A lone cysteine marks the site on this target, the EIIB subunit of a glucose PTS transporter from Lactobacillales. It sits in a loop flanked by strands and helices, and the binder facing it is an antibody Fv.

Target sequence: TEYTDREVQYKKTGGYDAPGILAALGGQENIQAIDNCITRLRLVLADANKVDDDKLKQLGALGVVHLDAQNVQVIIGTKVTTVRNQLEMILG

Starting binder: VH: QVQLQQSRAELARPGASVKMSCKASGYTSTLRKMQWVKQRPGQALEWIGYIILRNGVTKNNQKFKDKATLTADKSSSTAYMQLSSLTSDDSAVYYCARNHNDDEYWGQGTTLTVSS VL: DIVLTQSPAILSVTPGDSVSLSCRASQSISDDLHWYQQRSHESPRLLITYASIRLSGIPSRFSGNGSGTDFTLNINSVETEDFGMYFCQQDSGFPLTFGGGTKLEIK

The two are predicted to dock like this:
Amino acid sequence: TEYTDREVQYKKTGGYDAPGILAALGGQENIQAIDNCITRLRLVLADANKVDDDKLKQLGALGVVHLDAQNVQVIIGTKVTTVRNQLEMILG
Amino acid sequence: QVQLQQSRAELARPGASVKMSCKASGYTSTLRKMQWVKQRPGQALEWIGYIILRNGVTKNNQKFKDKATLTADKSSSTAYMQLSSLTSDDSAVYYCARNHNDDEYWGQGTTLTVSS
Amino acid sequence: DIVLTQSPAILSVTPGDSVSLSCRASQSISDDLHWYQQRSHESPRLLITYASIRLSGIPSRFSGNGSGTDFTLNINSVETEDFGMYFCQQDSGFPLTFGGGTKLEIK
Repeated sequence: TEYTDREVQYKKTGGYDAPGILAALGGQENIQAIDNCITRLRLVLADANKVDDDKLKQLGALGVVHLDAQNVQVIIGTKVTTVRNQLEMILG
Repeated sequence: QVQLQQSRAELARPGASVKMSCKASGYTSTLRKMQWVKQRPGQALEWIGYIILRNGVTKNNQKFKDKATLTADKSSSTAYMQLSSLTSDDSAVYYCARNHNDDEYWGQGTTLTVSS
Repeated sequence: DIVLTQSPAILSVTPGDSVSLSCRASQSISDDLHWYQQRSHESPRLLITYASIRLSGIPSRFSGNGSGTDFTLNINSVETEDFGMYFCQQDSGFPLTFGGGTKLEIK
């Protein structure tokens, strides 16, 4: 399916680099909330301007959506729950 | 697995305040938003706002800025909503909701009836 | 605020019929449109996210399409458990808003 195809693409580009993704999101101190739906990380950040969109895409994100100055979504694909779990383990 | 248990139905008089709760169980991370939604009978759902359990940060619908106050107790994974200066327009079912993994979970709703 | 206009308000059908429910946004919301079902006396249940992505456990007879301002929820071969209210919701912009709903009822 479309989700399976995106998941395979994410793995090929090293999309399980949770520390790298966290750094591209502005570091631990920038994260206020982290959540997901089927395909997207849903983040509340202290400052969305600290997000490095290009780096997230290099790390395998399919897209980045800025809803406002705090609310950002990162399109990951069907492995999004795995990525969120890994980020949560770092964030404690 | 994840469950959102909301507090019991409330009956209130105009001008009073009520405080209702939404307790998460099954998965207790405080790095989550808890959303609040109002549903009047026969009307569209209205988004009230969200609160982040860990730090109390909120985002509110401007329409509810002076009506609803969102707070949280991170130690019990419970979100609270206080409605003030009640009128009959506040009579509604109020839901809390949050995501966990690829699903969205809703509480069972708390019915508020404001009658004179 | 982004206004979501649903039509029709009421759709009366016989089980086995196929139907389409419309949701129109007052401005482009890309694919940030989600569909909910609410049966009588129940909490809303998310069916479709981001216009066309069906949640796990949702029957394949439900499908969604659209982008921009015009969105459709399709139900192929309506079953008796499908009767109830259907809402669209957007999260392209704050405040989050919902459509007024379409009631799917037995003819």

Binder residues are prefixed HC (heavy chain) or LC (light chain) and numbered sequentially along each chain; unprefixed residues belong to the target. All structures and effects come from computational prediction rather than measurement. Each design is compared with the parent, the best binder up to that point.

The first design combines HC Asn55Leu in CDR-H2 with HC Asn101Trp in CDR-H3. HC Asn55 grazes Gln32, while HC Asn101 packs on Thr81 and hydrogen bonds to Arg84 and, through its backbone, Asn36. Once both are adopted, the binder is predicted to bind more loosely. The leucine packs on Gln32 and the tryptophan on Arg84. The lost hydrogen bonds are a plausible cause, although neither mutation is isolated.

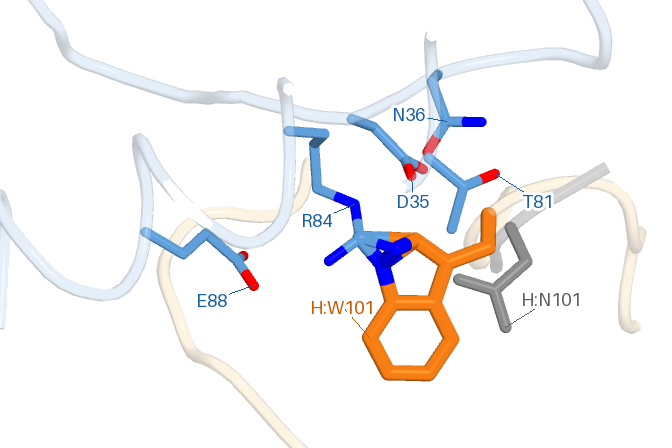
HC Asn101Trp near Asn36, Thr81 and Arg84, with the old side chain gray, the new one orange and target residues blue. Only one of the repeated predictions is pictured each time, with dashes for its possible hydrogen bonds; a bond that most other predictions lack is treated as absent in the text.

HC Val57Glu replaces a CDR-H2 residue at the fringe of Gln32. Introduced into the parent, it gives about the same predicted affinity and is not kept. The glutamate hydrogen bonds to Gln32, but bonds to Glu88, Gly92 and Arg42 disappear elsewhere, perhaps offsetting the gain.

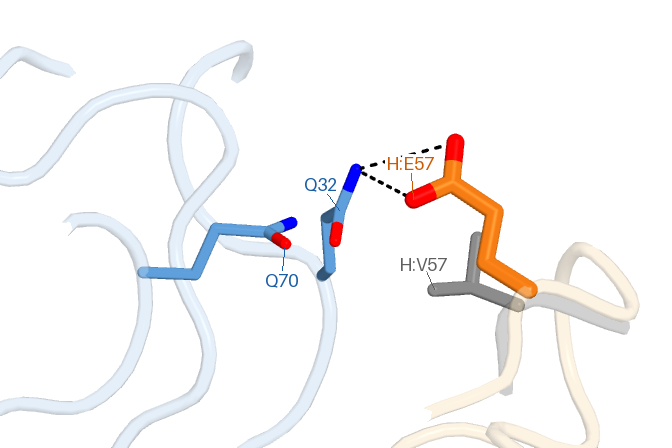
HC Val57Glu beside Gln32 and Gln70.

HC Asp103Arg reverses a charge in CDR-H3, at a position with no steady target contact. The mutant shows enhanced binding in the model and becomes the parent. The arginine makes no steady contact either, so direct interactions do not explain the gain.

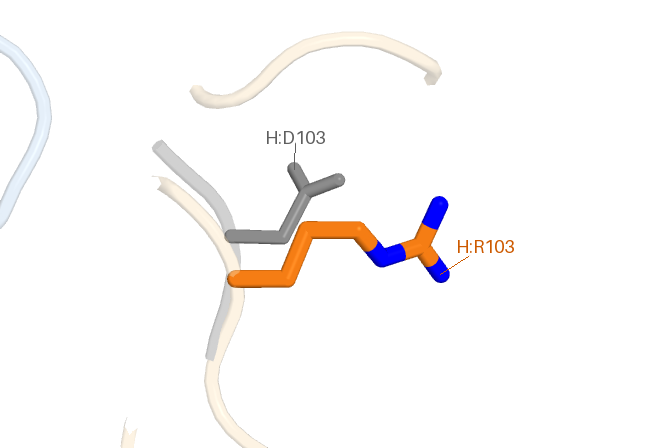
HC Asp103Arg, with no target residue close enough to be drawn.

HC Lys33Met in CDR-H1 is paired with HC Ile52Val in CDR-H2. The lysine packs on Val44 close to the like charge of Arg42, and the isoleucine covers Gln32, Ala33 and Val44. Should both be adopted, the target is expected to be held more tightly, and the pair is carried forward. Methionine keeps the Val44 contact, while valine packs only on Ala33. Relief of charge repulsion may contribute, but the credit cannot be divided.

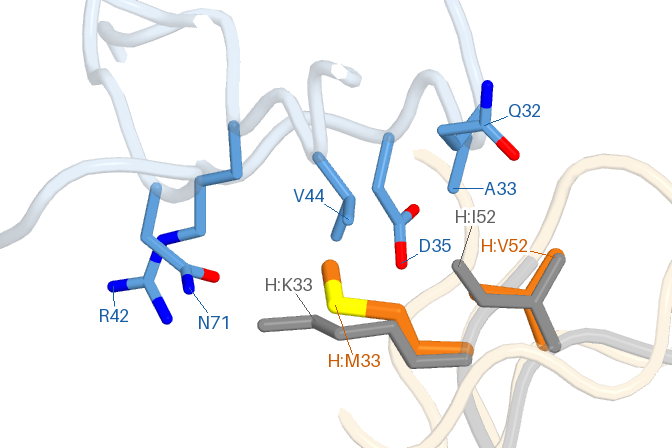
HC Lys33Met and HC Ile52Val facing Gln32, Ala33, Arg42 and Val44.

LC Thr49Leu alters a framework residue that rests on Ile38. Predicted affinity stays near that of the parent, which is retained. Leucine reaches both Cys37 and Ile38, but LC Tyr50 shifts from Cys37 to Ile38, suggesting that packing is mostly redistributed. HC Asp102 gains a hydrogen bond to the Ile38 backbone as HC Asn101 loses its backbone bond to Asn36.

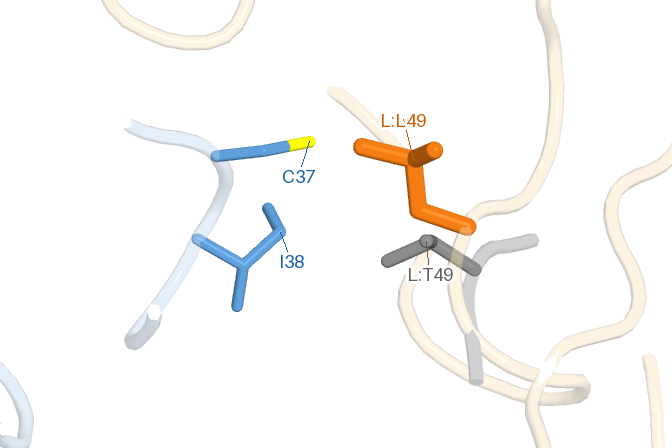
LC Thr49Leu beside Cys37 and Ile38.

HC Asp102Leu changes the CDR-H3 residue that packs on Ile38. With it in place, the modelled binder holds the target more loosely. Leucine adds packing on Cys37, yet hydrogen bonds from HC Asn101 to Asn36 and HC Tyr27 to Glu88 are lost. The aspartate may support the loop's shape in a way that extra nonpolar contact cannot replace.

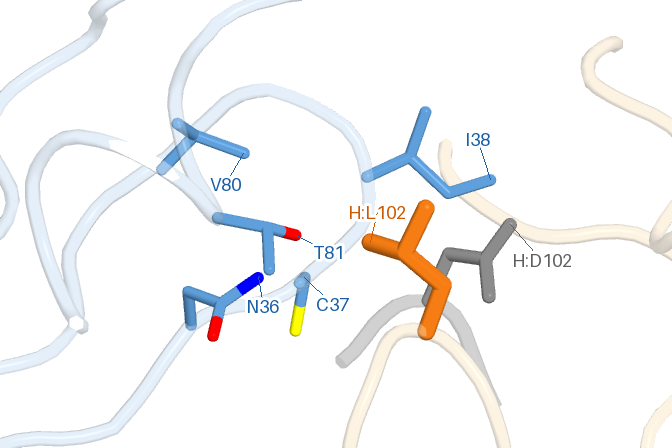
HC Asp102Leu near Asn36, Cys37, Ile38 and Thr81.

LC Asp91Phe replaces the CDR-L3 residue that forms a salt bridge with Arg42. The substitution gives a severely compromised predicted affinity. The ring only brushes Leu67 and Gln73, and HC Tyr50 loses its packing on Asn71. Arg42 is probably left in the interface without a countercharge, with little gained in return.

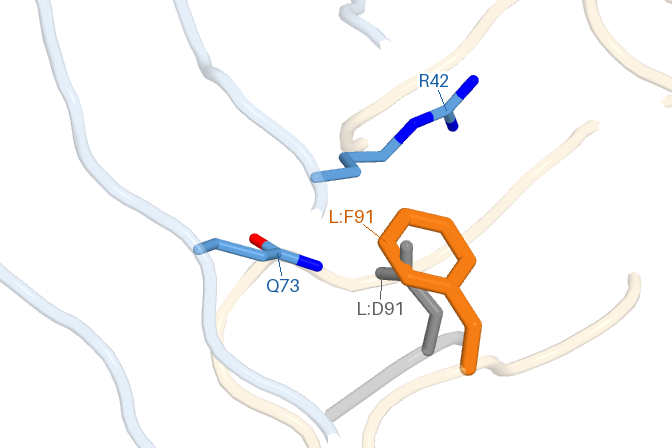
LC Asp91Phe facing Arg42 and Gln73.

HC Leu31Phe enlarges a CDR-H1 residue that packs on Ile34, Glu88 and Leu91 and shares a backbone hydrogen bond with Ile34. The mutant's computed binding is essentially preserved, and the parent stands. Phenylalanine packs on Ile31, Ala33, Ile34 and Leu91 and keeps the backbone bond. This nonpolar patch appears to accept either side chain.

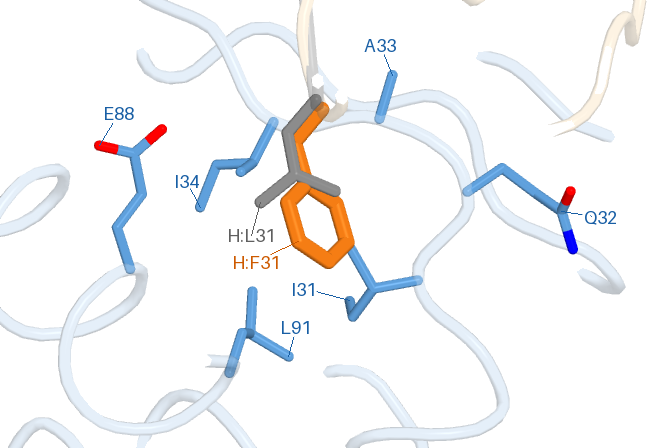
HC Leu31Phe against Ile31, Ala33, Ile34, Glu88 and Leu91.

In CDR-H2, HC Tyr50Met replaces a residue that packs on Val44 and Asn71 and hydrogen bonds to the latter. Should it be adopted, the target is predicted to be held far more weakly. Methionine scarcely reaches Asn71, and HC Val52 takes up contact with Val44. A flexible thioether apparently cannot stand in for a ring that supplies both a broad surface and a hydroxyl.

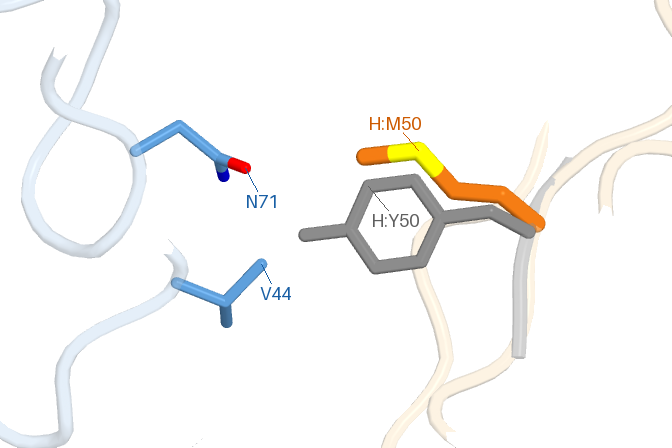
HC Tyr50Met beside Val44 and Asn71.

HC Ser29Pro alters a CDR-H1 residue that hydrogen bonds to Glu88. Affinity is predicted to remain at about the parent's level, and the mutation is set aside. Proline makes only marginal contact with Glu88, and HC Tyr27 loses its bond to that residue too, while HC Leu31 gains packing on Ala33. These hydrogen bonds to Glu88 seem dispensable.

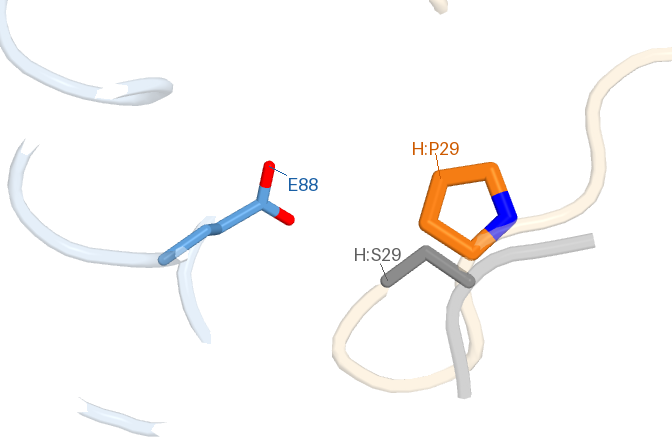
HC Ser29Pro next to Glu88.

HC Asp102Gln puts a neutral polar residue at the CDR-H3 position resting on Ile38. Once it is adopted, the binder is expected to bind more loosely. Glutamine packs on Cys37 and Ile38 and hydrogen bonds to Thr81, while the HC Asn101 backbone bond to Asn36 is again lost. Taken with leucine, this suggests that aspartate's charge or compact shape matters more than added contacts.

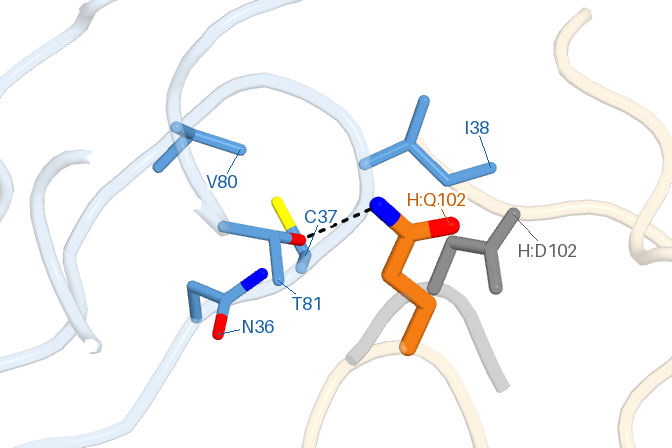
HC Asp102Gln near Asn36, Cys37, Ile38 and Thr81.

HC Met33Ile introduces a branched side chain where methionine packs on Val44. It gives a largely conserved affinity in the model, so methionine stays. Isoleucine lightly touches Ala33 and Val44, and HC Val52 now packs on Val44, possibly making up for the shorter reach.

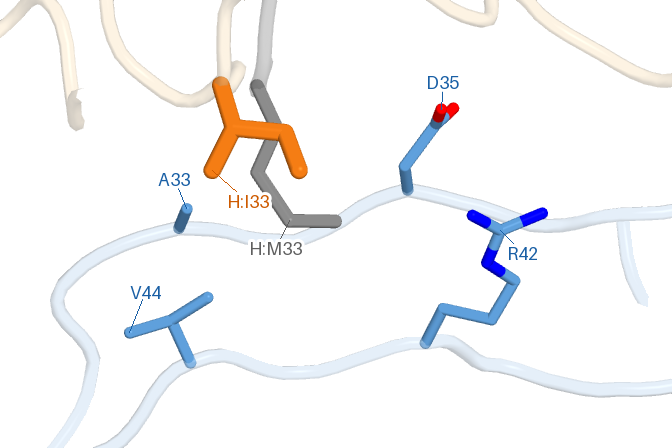
HC Met33Ile facing Ala33, Asp35, Arg42 and Val44.

HC Met33Gln exchanges the same Val44 contact residue for an amide of similar length. The mutant's predicted binding is diminished. Glutamine still packs on Val44, so polarity is the likelier problem: an amide is costly to bury against a nonpolar side chain.

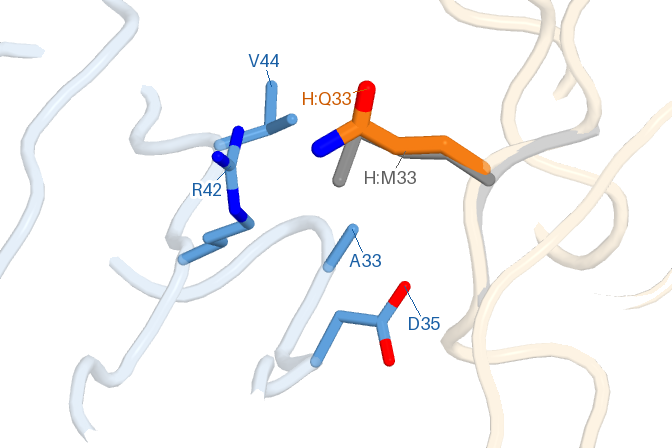
HC Met33Gln facing Ala33, Asp35, Arg42 and Val44.

HC Met33Ser and HC Asn101Gly shorten the residue on Val44 and the one that engages Asn36, Thr81 and Arg84. Should both be adopted, the target is expected to be held more weakly. Serine just skims Ala33, leaving Val44 to HC Val52, and glycine retains only the backbone bond to Asn36. Either loss of side-chain contact could be responsible.

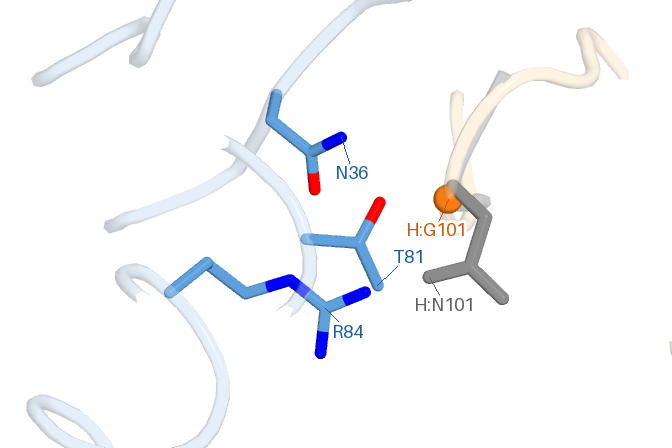
HC Asn101Gly near Asn36, Thr81 and Arg84.

HC Arg32Tyr replaces a CDR-H1 residue that forms salt bridges with Asp35 and Glu88 and hydrogen bonds to the Ile34 backbone, while lying against the like-charged Arg84. Predicted affinity is greatly improved over the parent, and the mutation is carried forward. Tyrosine simply packs on Asp35. HC Arg98 now forms a salt bridge with Asp35 and HC Leu31 gains packing on Gln32 and Ala33, although HC Ser29 loses its bond to Glu88 and HC Asn101 a backbone bond to Asn36. The gain may come from removing repulsion with Arg84 while Asp35 still finds a charged partner.

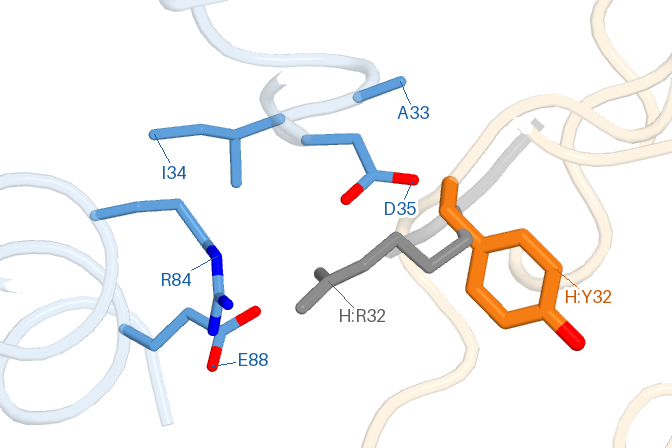
HC Arg32Tyr among Ile34, Asp35, Arg84 and Glu88.

LC Asp32Trp replaces a CDR-L1 residue that is salt-bridged to Arg40. With this variant adopted, the binder is computed to bind more loosely. Tryptophan packs on Arg40, Val65, Leu67 and Gln73, but the charge pair is gone, as is the hydrogen bond from LC Tyr50 to Arg42. Broader packing and new heavy-chain bonds to Gln32 and Gly92 seem not to repay those losses.

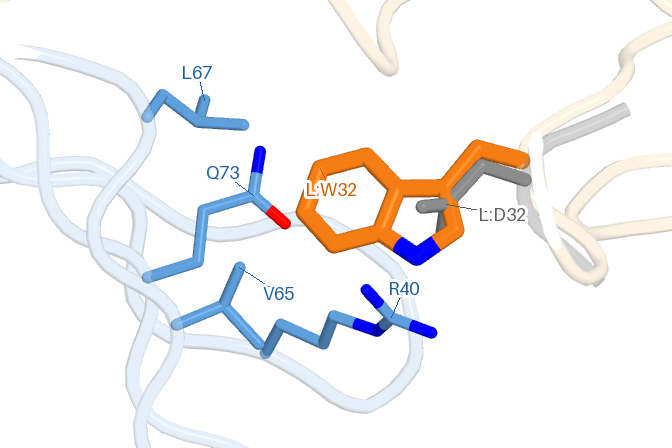
LC Asp32Trp beside Arg40, Val65, Leu67 and Gln73.

HC Asp102Leu, at the Ile38 contact, is next made in the parent carrying HC Tyr32. Here it gives a strongly compromised predicted affinity. Leucine again packs on Cys37 and Ile38, while contacts from HC Tyr32 to Asp35, HC Asn55 to Gln32 and HC Asn99 to Cys37 are lost. Despite new packing on Val44 and Leu91, these scattered losses fit the idea that the aspartate helps position the binding loops.

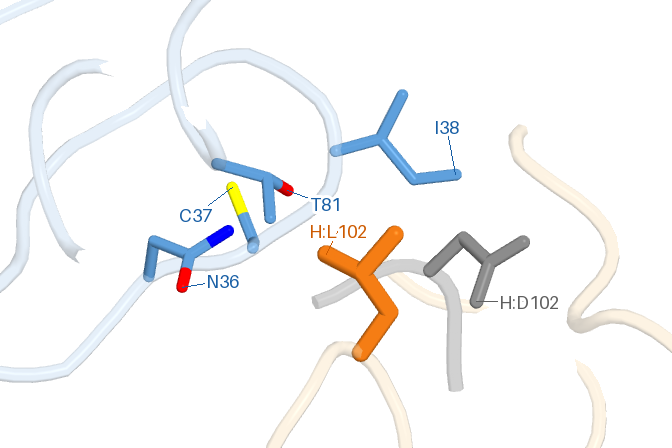
HC Asp102Leu near Asn36, Cys37, Ile38 and Thr81.

HC His100Trp enlarges a CDR-H3 residue that both packs on and hydrogen bonds to Asp35. The mutant's binding is sharply diminished in the model. Tryptophan packs on Arg84 instead, and contacts from HC Leu31 to Gln32 and Ala33 and from HC Asn99 to Cys37 disappear. The larger ring probably cannot occupy the histidine's place, and new bonds to Gly92 and Gln73 do not compensate.

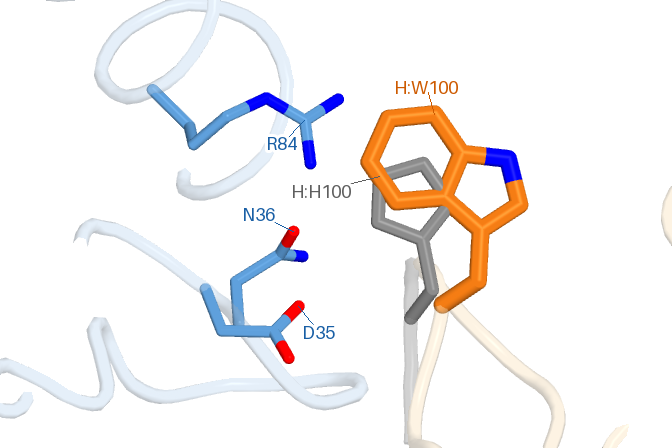
HC His100Trp near Asp35, Asn36 and Arg84.

The best design overall carries HC Arg32Tyr, HC Lys33Met, HC Ile52Val and HC Asp103Arg. Its interface is confidently modelled, and it is predicted to bind far better than the starting binder.

Final binder: VH: QVQLQQSRAELARPGASVKMSCKASGYTSTLYMMQWVKQRPGQALEWIGYIVLRNGVTKNNQKFKDKATLTADKSSSTAYMQLSSLTSDDSAVYYCARNHNDREYWGQGTTLTVSS VL: DIVLTQSPAILSVTPGDSVSLSCRASQSISDDLHWYQQRSHESPRLLITYASIRLSGIPSRFSGNGSGTDFTLNINSVETEDFGMYFCQQDSGFPLTFGGGTKLEIK

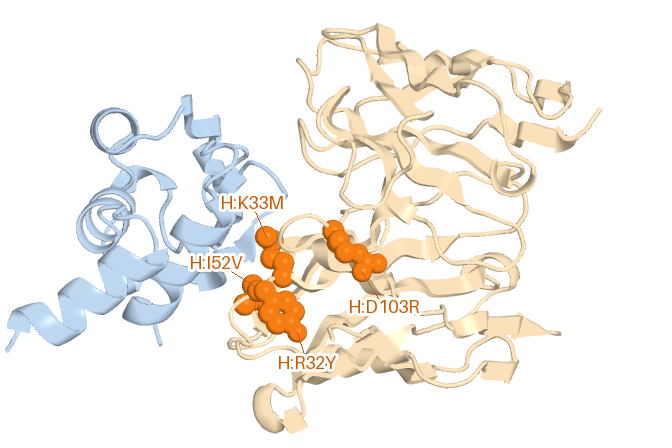
The final complex, with the target pale blue, the binder pale orange and side chains that differ from the start shown as orange spheres.

On this target, the predictions favor acidic partners for the arginines, with LC Asp91 on Arg42 and LC Asp31 and LC Asp32 on Arg40. Asp35 is best served by HC His100, HC Arg98 and the neutral ring of HC Tyr32. Val44 suits a nonpolar residue, methionine or isoleucine, at HC position 33, together with HC Tyr50, whose ring and hydroxyl also engage Asn71. The patch around Ile34 takes leucine or phenylalanine at HC position 31. At the cysteine loop, the models favor keeping the small polar HC Asn101, which bonds to Asn36, Ile38, Thr81 and Arg84 in the final complex, and HC Asp102 against Ile38.

The predictions argue against placing positive charge hard against Arg84 and possibly Arg42, burying a polar group on Val44, or trading a salt bridge or well-placed hydrogen bond for aromatic bulk. Hydrogen bonds to Glu88 appear optional, and added contacts alone are a poor guide to predicted affinity.